# A minibinder against a tail protein, position by position

The target, a tail protein or one domain of it: MSTAFSKRMQGVGTLLLSKYGSTVTLVRKGQKTWDPVLGEYEWGPDVVLPLKAVPVPVNAGLVNGTTIQAGDVMVKADYSVVPKMDDKVQFSGEQWSVVAIEKKMVNDDVVAYFIQVRK

The starting minibinder, 64 residues long: SDYPSEDELIKTLAEIEGLDPKLLKRAAKLVKEFQGIDFNVDREHSPDELAEALLDAYDEIKNQ

Folding the sequences together gives this model.
Amino acid sequence: MSTAFSKRMQGVGTLLLSKYGSTVTLVRKGQKTWDPVLGEYEWGPDVVLPLKAVPVPVNAGLVNGTTIQAGDVMVKADYSVVPKMDDKVQFSGEQWSVVAIEKKMVNDDVVAYFIQVRK
Amino acid sequence: SDYPSEDELIKTLAEIEGLDPKLLKRAAKLVKEFQGIDFNVDREHSPDELAEALLDAYDEIKNQ
């Protein structure tokens, strides 16, 4: 067990996802700011982030009709971008909602994020 | 196809990490045997996941 291995996987993972990954983007709502004239918070413009990732269909054997549904996709993404539940993920000309996020851990380091998405 | 073949993955890892391709091929055999992964057709794992399995097995072979 070595922290050197997990750091090595972060580097190797980034290079492989850059080389073999799909075109994926993550869309995030902008920061909320107080508008003193309207007396309310307003969302800033959307932030669009390139995501080094591969969308992979969810294993049909894991579909349960509740937490894992037919048609769900697992977006297996680089560790360098931390996803949030309110994010949207775009690939293949479509936009998907985040339904779950799994940290792929090696020792104490995150080496990837597995983002379950649904239309 | 965007996915690397087994040979491409081994060649790429050997180049990036300065590893022995013969040992990587042995590591690939172990991963296929114990995890049931066929690197040339597996689309359930991303390339970085396949590389992790290979590097872990490679280190096991090298360190005994």
């Amino acid at each position: 067990m070595s922290t050197a291995f997990s750091k090595r996987m972060q580097g190797v993972g980034t290079l492989l996802l850059s080389k073999y990954g799909s075109t994926v983007t993550l869309v995030r709502k902008g920061q909320k700011t107080w508008d003193p004239v309207l007396g309310e918070y307003e969302w800033g413009p959307d932030v669009v982030l390139p995501l080094k990732a591969v969308p992979v269909p969810v294993n049909a054997g894991l579909v349960n009709g509740t937490t894992i549904q037919a048609g769900d996709v697992m977006v297996k993404a680089d560790y360098s971008v931390v996803p949030k539940m309110d994010d949207k993920v775009q690939f293949s000309g479509e936009q998907w909602s985040v339904v779950a996020i799994e940290k792929k851990m090696v020792n104490d380091d995150v080496v990837a994020y597995f983002i379950q998405v649904r239309k | 196809s965007d996915y690397p073949s087994e040979d491409e993955l081994i060649k790429t890892l050997a180049e990036i990490e300065g590893l022995d391709p013969k040992l990587l091929k042995r590591a690939a055999k172990l991963v296929k045997e114990f995890q049931g992964i066929d690197f040339n057709v597996d689309r359930e794992h991303s390339p970085d996941e396949l590389a992790e399995a290979l590097l872990d097995a490679y280190d096991e072979i090298k360190n005994q």

The site on the target had a helical part and a strand part. The helical part presented nonpolar F5, M9, V12, L15, L16 and L17, flanked by R8, K19 and Y20. The strands contributed V54, V56 and F114 alongside two lysines, K76 and K104. The binder met this surface with helices 1 and 3 and the loops leading into them.

All structures and effects described here came from computation, and none was measured in the laboratory. Each round made two mutations in the parent, the best design up to that point, and was compared with it.

## Helix 1 and the flanking loops

Round 1 combined L13I and L19E, and the modelled interaction became much weaker. Binder L13, in helix 1, had grazed target V12 and L16, while binder L19, in the following loop, had brushed target R8. The variant could not be placed reliably on the target, so its contacts were unknown. Such light contacts hardly explained the loss, though the leucines may have supported the binder's own fold.

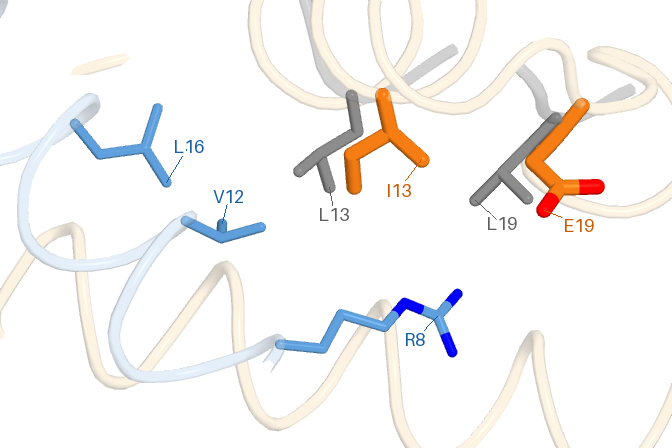
L13I and L19E on the parent's pose near target R8, V12 and L16, with old side chains gray, new ones orange and target residues blue. These views use one predicted model apiece and draw its polar contacts as dashes; the text goes by what most predictions agree on, which may be fewer bonds.

D2W and R43W, in round 2, also weakened the modelled interaction greatly. Both were loop positions, with binder D2 just reaching target Y20 and binder R43 just reaching target V56. No dependable complex emerged, perhaps because these edge positions offered no pocket for a large indole ring.

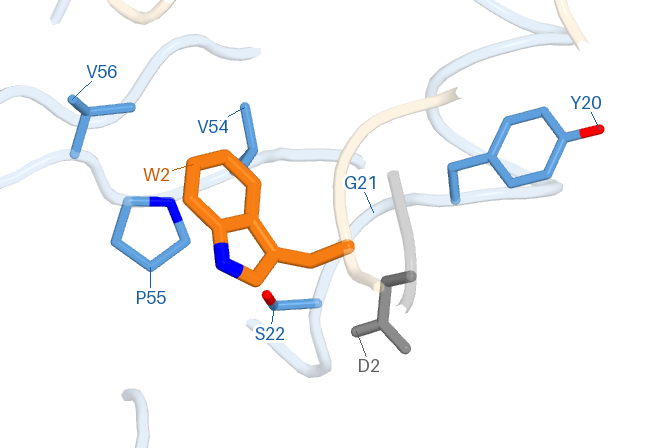
D2W with target residues including Y20, V54 and V56.

## Helix 3 and the loop before it

With T12E and E49W in round 3, the predicted interaction was far weaker. Binder E49, in helix 3, had lain against target F114 and formed a salt bridge with target K76. Binder T12 had skimmed target L16, K19 and Y20. The new arrangement was uncertain, but tryptophan cannot supply the charge for that bridge, one plausible cost.

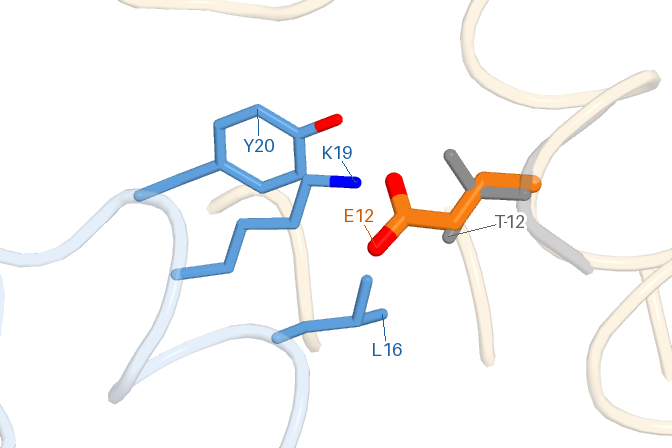
T12E on the parent's pose, beside target L16, K19 and Y20.

Round 4 paired S46F with E49M and gave a much weaker modelled interaction. Binder S46, a small loop residue, had nestled against target V54 and K76. Phenylalanine may have crowded that spot, while methionine kept roughly the reach of glutamate without its charge. There was no trustworthy structure in which to check either idea.

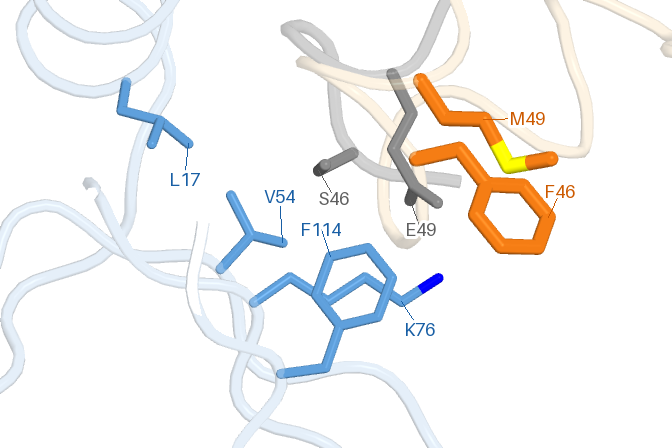
S46F and E49M on the parent's pose, among target L17, V54, K76 and F114.

In round 5, S46F came with D59A, and the modelled interaction again weakened sharply. Alanine could not preserve the salt bridge from binder D59 to target R8, and the binder found no clear placement. Having S46F in two such variants cast suspicion on it, although it was never tested alone.

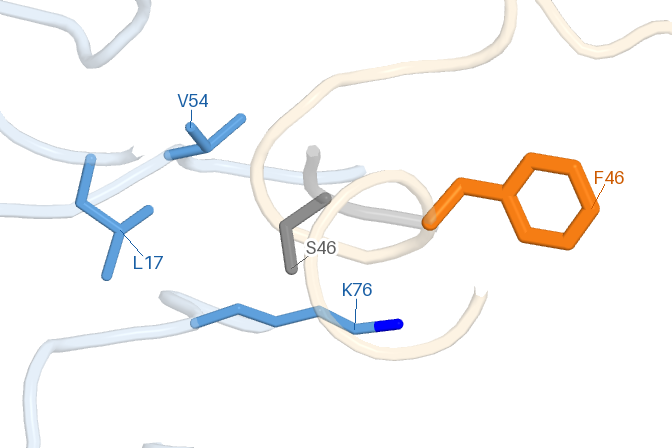
S46F on the parent's pose, near target L17, V54 and K76.

Round 6, D48E with D59E, left the predicted interaction far weaker. Binder D48 had rested on target G13 and L17, and binder D59 had paired with target R8. Each mutation kept the charge and added just one methylene group, yet the docking became uncertain. Side-chain length may have mattered, since a target glycine lets a neighbouring helix approach closely.

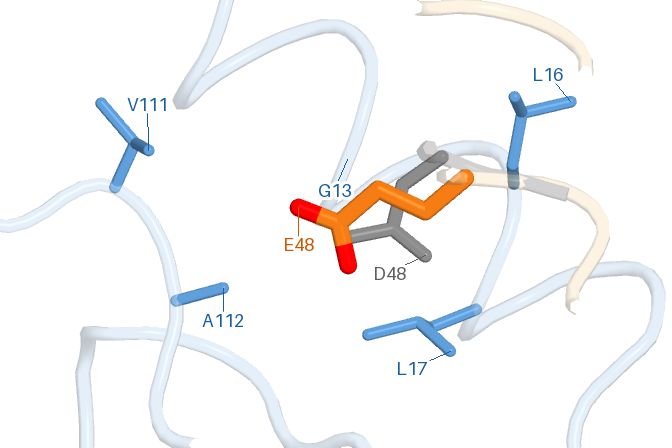
D48E with target residues including G13, L16 and L17.

The modelled interaction was much weaker with P47L and A51W in round 7. Binder P47 had opened helix 3 against target Y20, and binder A51 had made faint contact with target V12 and L16. No reliable fit was found. Proline often suits the start of a helix, and tryptophan may have needed more room than alanine left.

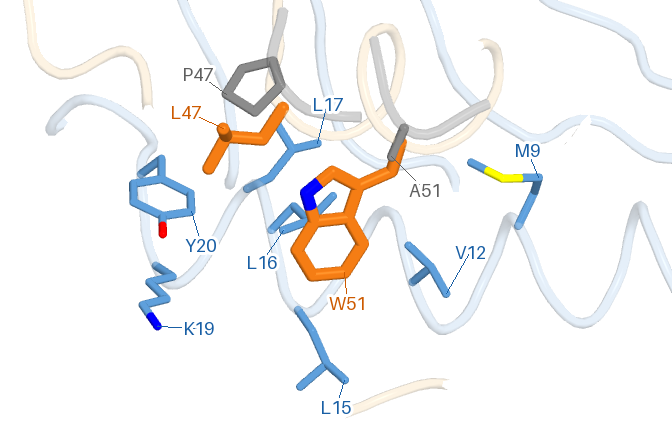
P47L and A51W on the parent's pose, with target residues including V12, L16 and Y20.

Round 8 introduced S46Y and P47W, which made the computed interaction far weaker. Compact binder residues that had touched target V54, K76 and Y20 became adjacent aromatics, and the complex was left unresolved. Together with rounds 4, 5 and 7, this suggested little tolerance for bulk at the entry to helix 3.

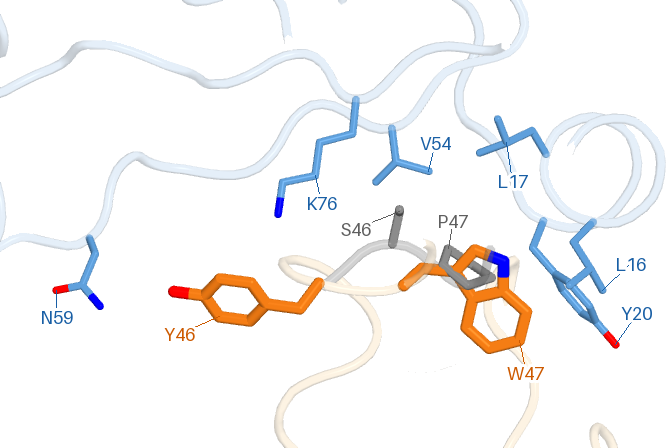
S46Y and P47W on the parent's pose, with target residues including Y20, V54 and K76.

## Along the target's helical face

Round 9 brought D2N and D56Q, and the modelled interaction became much stronger. Binder D2 had only grazed target Y20, and binder D56, in helix 3, had only grazed target F5. Their replacements each settled against the corresponding ring, and binder L55 gained contact with target R8. Neutral amides are easier to strip of water than carboxylates, which may have allowed closer packing on the aromatics. Neither mutation could be credited alone, and both passed into the new parent.

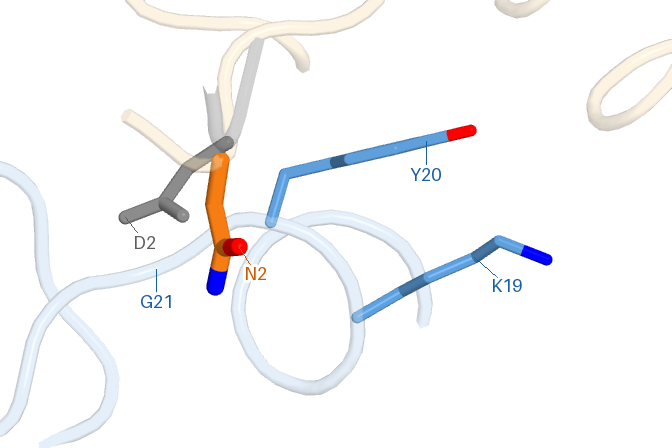
D2N beside target K19, Y20 and G21.

T12I and S46E followed in round 10, greatly weakening the predicted interaction. In this parent, binder T12 made a hydrogen bond to target Y20, and binder S46 lay against target K76. The variant had no well-defined placement. Isoleucine lacks threonine's hydroxyl, and glutamate, although opposite in charge to the lysine, may have been another oversized replacement for serine.

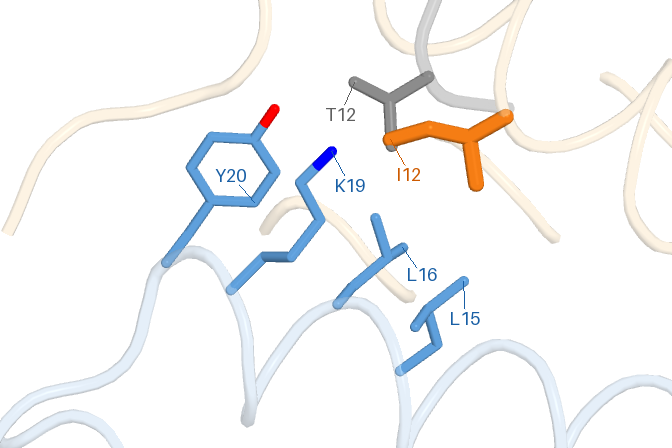
T12I among target L15, L16, K19 and Y20.

In round 11, I16S and V41T made the modelled interaction stronger. Binder I16, in helix 1, had leaned on target L15, which serine scarcely reached. Binder loop position 41 had no consistent target contact before or after. Elsewhere, binder L13 and L55 both closed onto target V12, while the salt bridge from binder D59 to target R8 disappeared. A smaller residue at 16 may have let the helices settle differently, though an indirect effect of V41T remained possible. This variant became the parent.

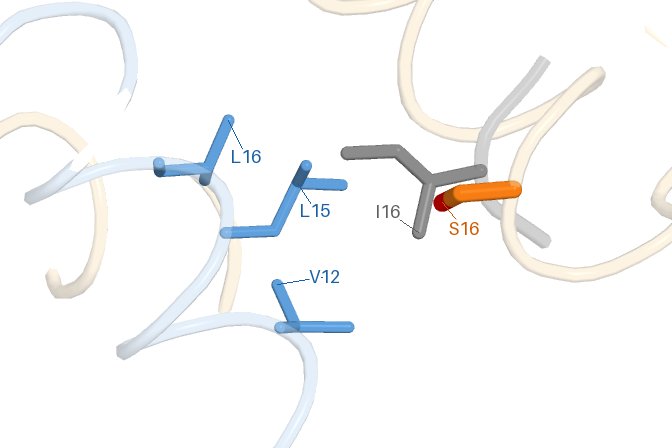
I16S with target V12, L15 and L16.

Round 12 tested E17D with E44I, and the computed interaction came out far weaker. Binder E17 had touched both R8 and V12 of the target. The shorter aspartate kept the salt bridge to that arginine but lost the valine. Binder position 44 retained its hydrogen bond to target K76, which used the backbone. Lost reach at 17 or lost charge at 44 may have outweighed two gains: binder T12 met target L15, and binder D59 again bridged to target R8.

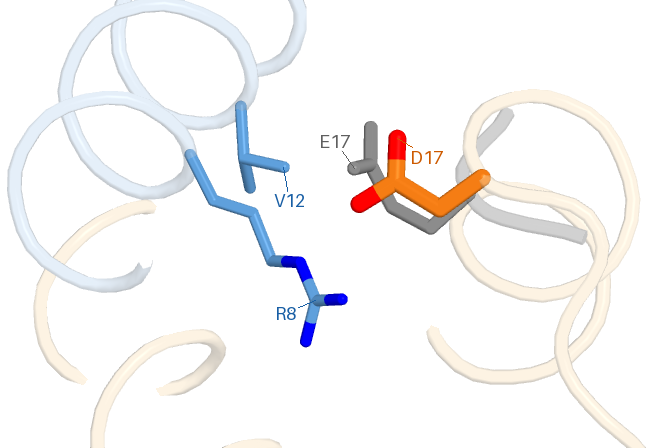
E17D beside target R8 and V12.

T12F and L13E, in round 13, produced a much weaker modelled interaction. Binder T12 had hydrogen-bonded to target Y20, and binder L13 had covered target V12. No convincing complex was obtained, but the chemistry suggested two costs: phenylalanine had no hydroxyl to offer, and glutamate brought charge to a nonpolar contact.

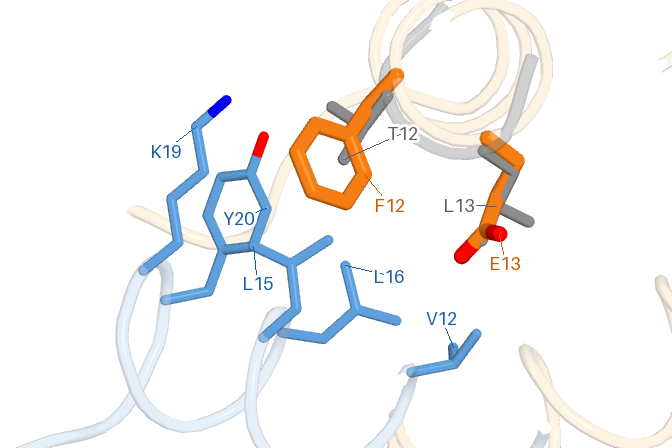
T12F and L13E on the parent's pose, with target residues including V12, L16 and Y20.

With N2S and E8P in round 14, the predicted interaction weakened markedly. Binder N2 and E8 touched target Y20 only lightly in this parent, as did their replacements, and binder T12 even gained a hydrogen bond to target K19. The contacts therefore did not explain the result. Proline, which lacks a backbone amide hydrogen, may have disturbed helix 1.

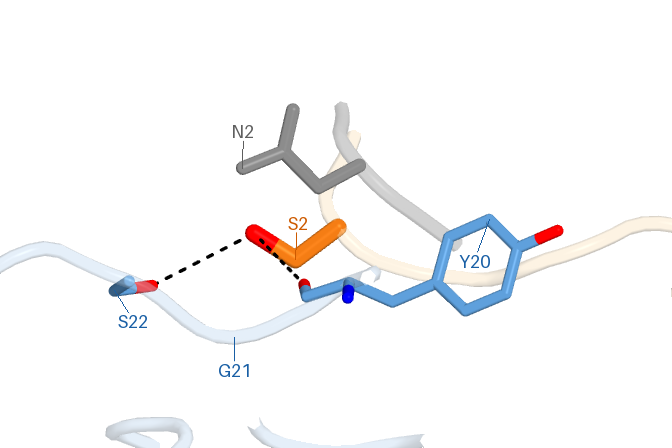
N2S near target Y20, G21 and S22.

Round 15 combined L9V and L19N, for a far weaker modelled interaction. Binder L9 had reached from helix 1 to target L16, whereas the shorter valine made no lasting target contact. Binder position 19 stayed at the fringe of target R8. Binder E17 stopped packing against that arginine, and new contacts from binder T12 to target L15, L16 and K19 did not compensate. Lost nonpolar contact at 9 was a likely contributor, although L19N could have shared the blame.

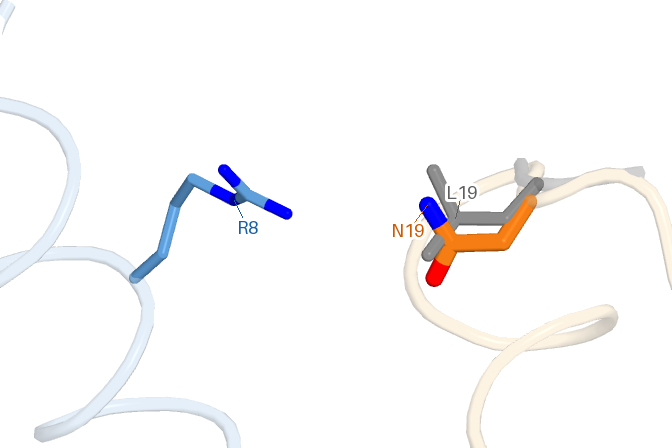
L19N beside target R8.

## The lysines on the target's strands

In round 16, E44D and E49D made the modelled interaction much weaker. At binder position 44, the backbone hydrogen bond to target K76 gave way to glancing contact with target V56 and K76. Binder D49 formed salt bridges with both K76 and K104 of the target, but lost glutamate's packing against target K76 and F114. An extra charge pair apparently could not replace the fit of the longer side chains.

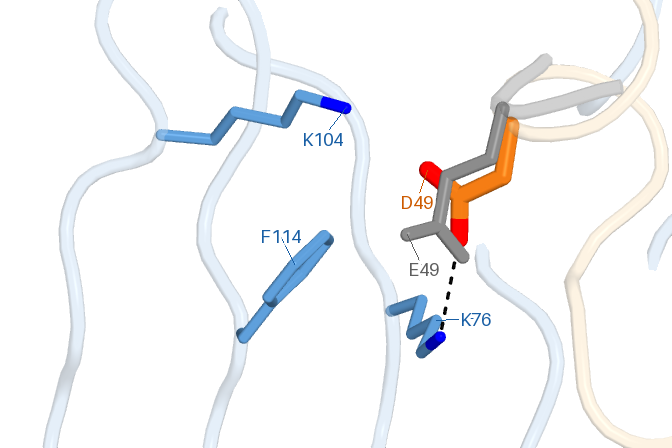
E49D with target K76, K104 and F114.

## The interface as a whole

The best design was the round 11 variant, carrying D2N, I16S, V41T and D56Q, and its modelled interaction was far stronger than that of the start.

Its sequence: SNYPSEDELIKTLAESEGLDPKLLKRAAKLVKEFQGIDFNTDREHSPDELAEALLQAYDEIKNQ

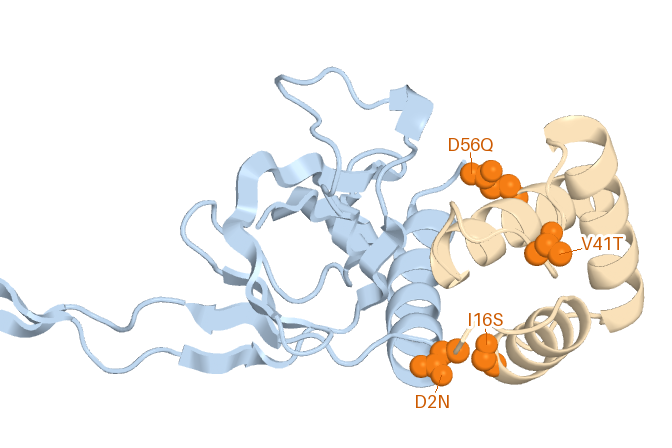
The final complex, with the target pale blue, the binder pale orange and side chains that differ from the start as orange spheres.

Along the target's helical face, the predictions favored nonpolar side chains with enough reach: binder L9 on target L16, binder L13 on target V12, and binder L55 on target F5 and V12. At the edge, binder Y3 lay on target V54, while binder P4 and the hydrogen-bonding T12 met target Y20. Neutral amides were preferred to aspartates at binder positions 2 and 56, with Q56 resting on target M1 and F5, and serine at 16 was favored together with threonine at 41. Each preference rested on paired mutations, and binder Y3, P4, E52 and L55 were never varied.

Opposite the target's positive charges, the predictions favored glutamates long enough to form a salt bridge and pack as well. Binder E17 engaged target R8 and V12, binder E49 engaged target K76 and F114, and binder E52 bridged to target K104 while lying on target F5 and M9. Nearby, the backbone of binder E44 and the small S46 held target K76, and binder D48 sat against target L17.

The predictions argued against shortening or neutralizing the tested interface glutamates, adding bulk around the start of helix 3, removing the hydroxyl at binder position 12, shortening or charging the contacting leucines, and putting proline into helix 1. Overall, they favored side chains of the appropriate length over additional salt bridges.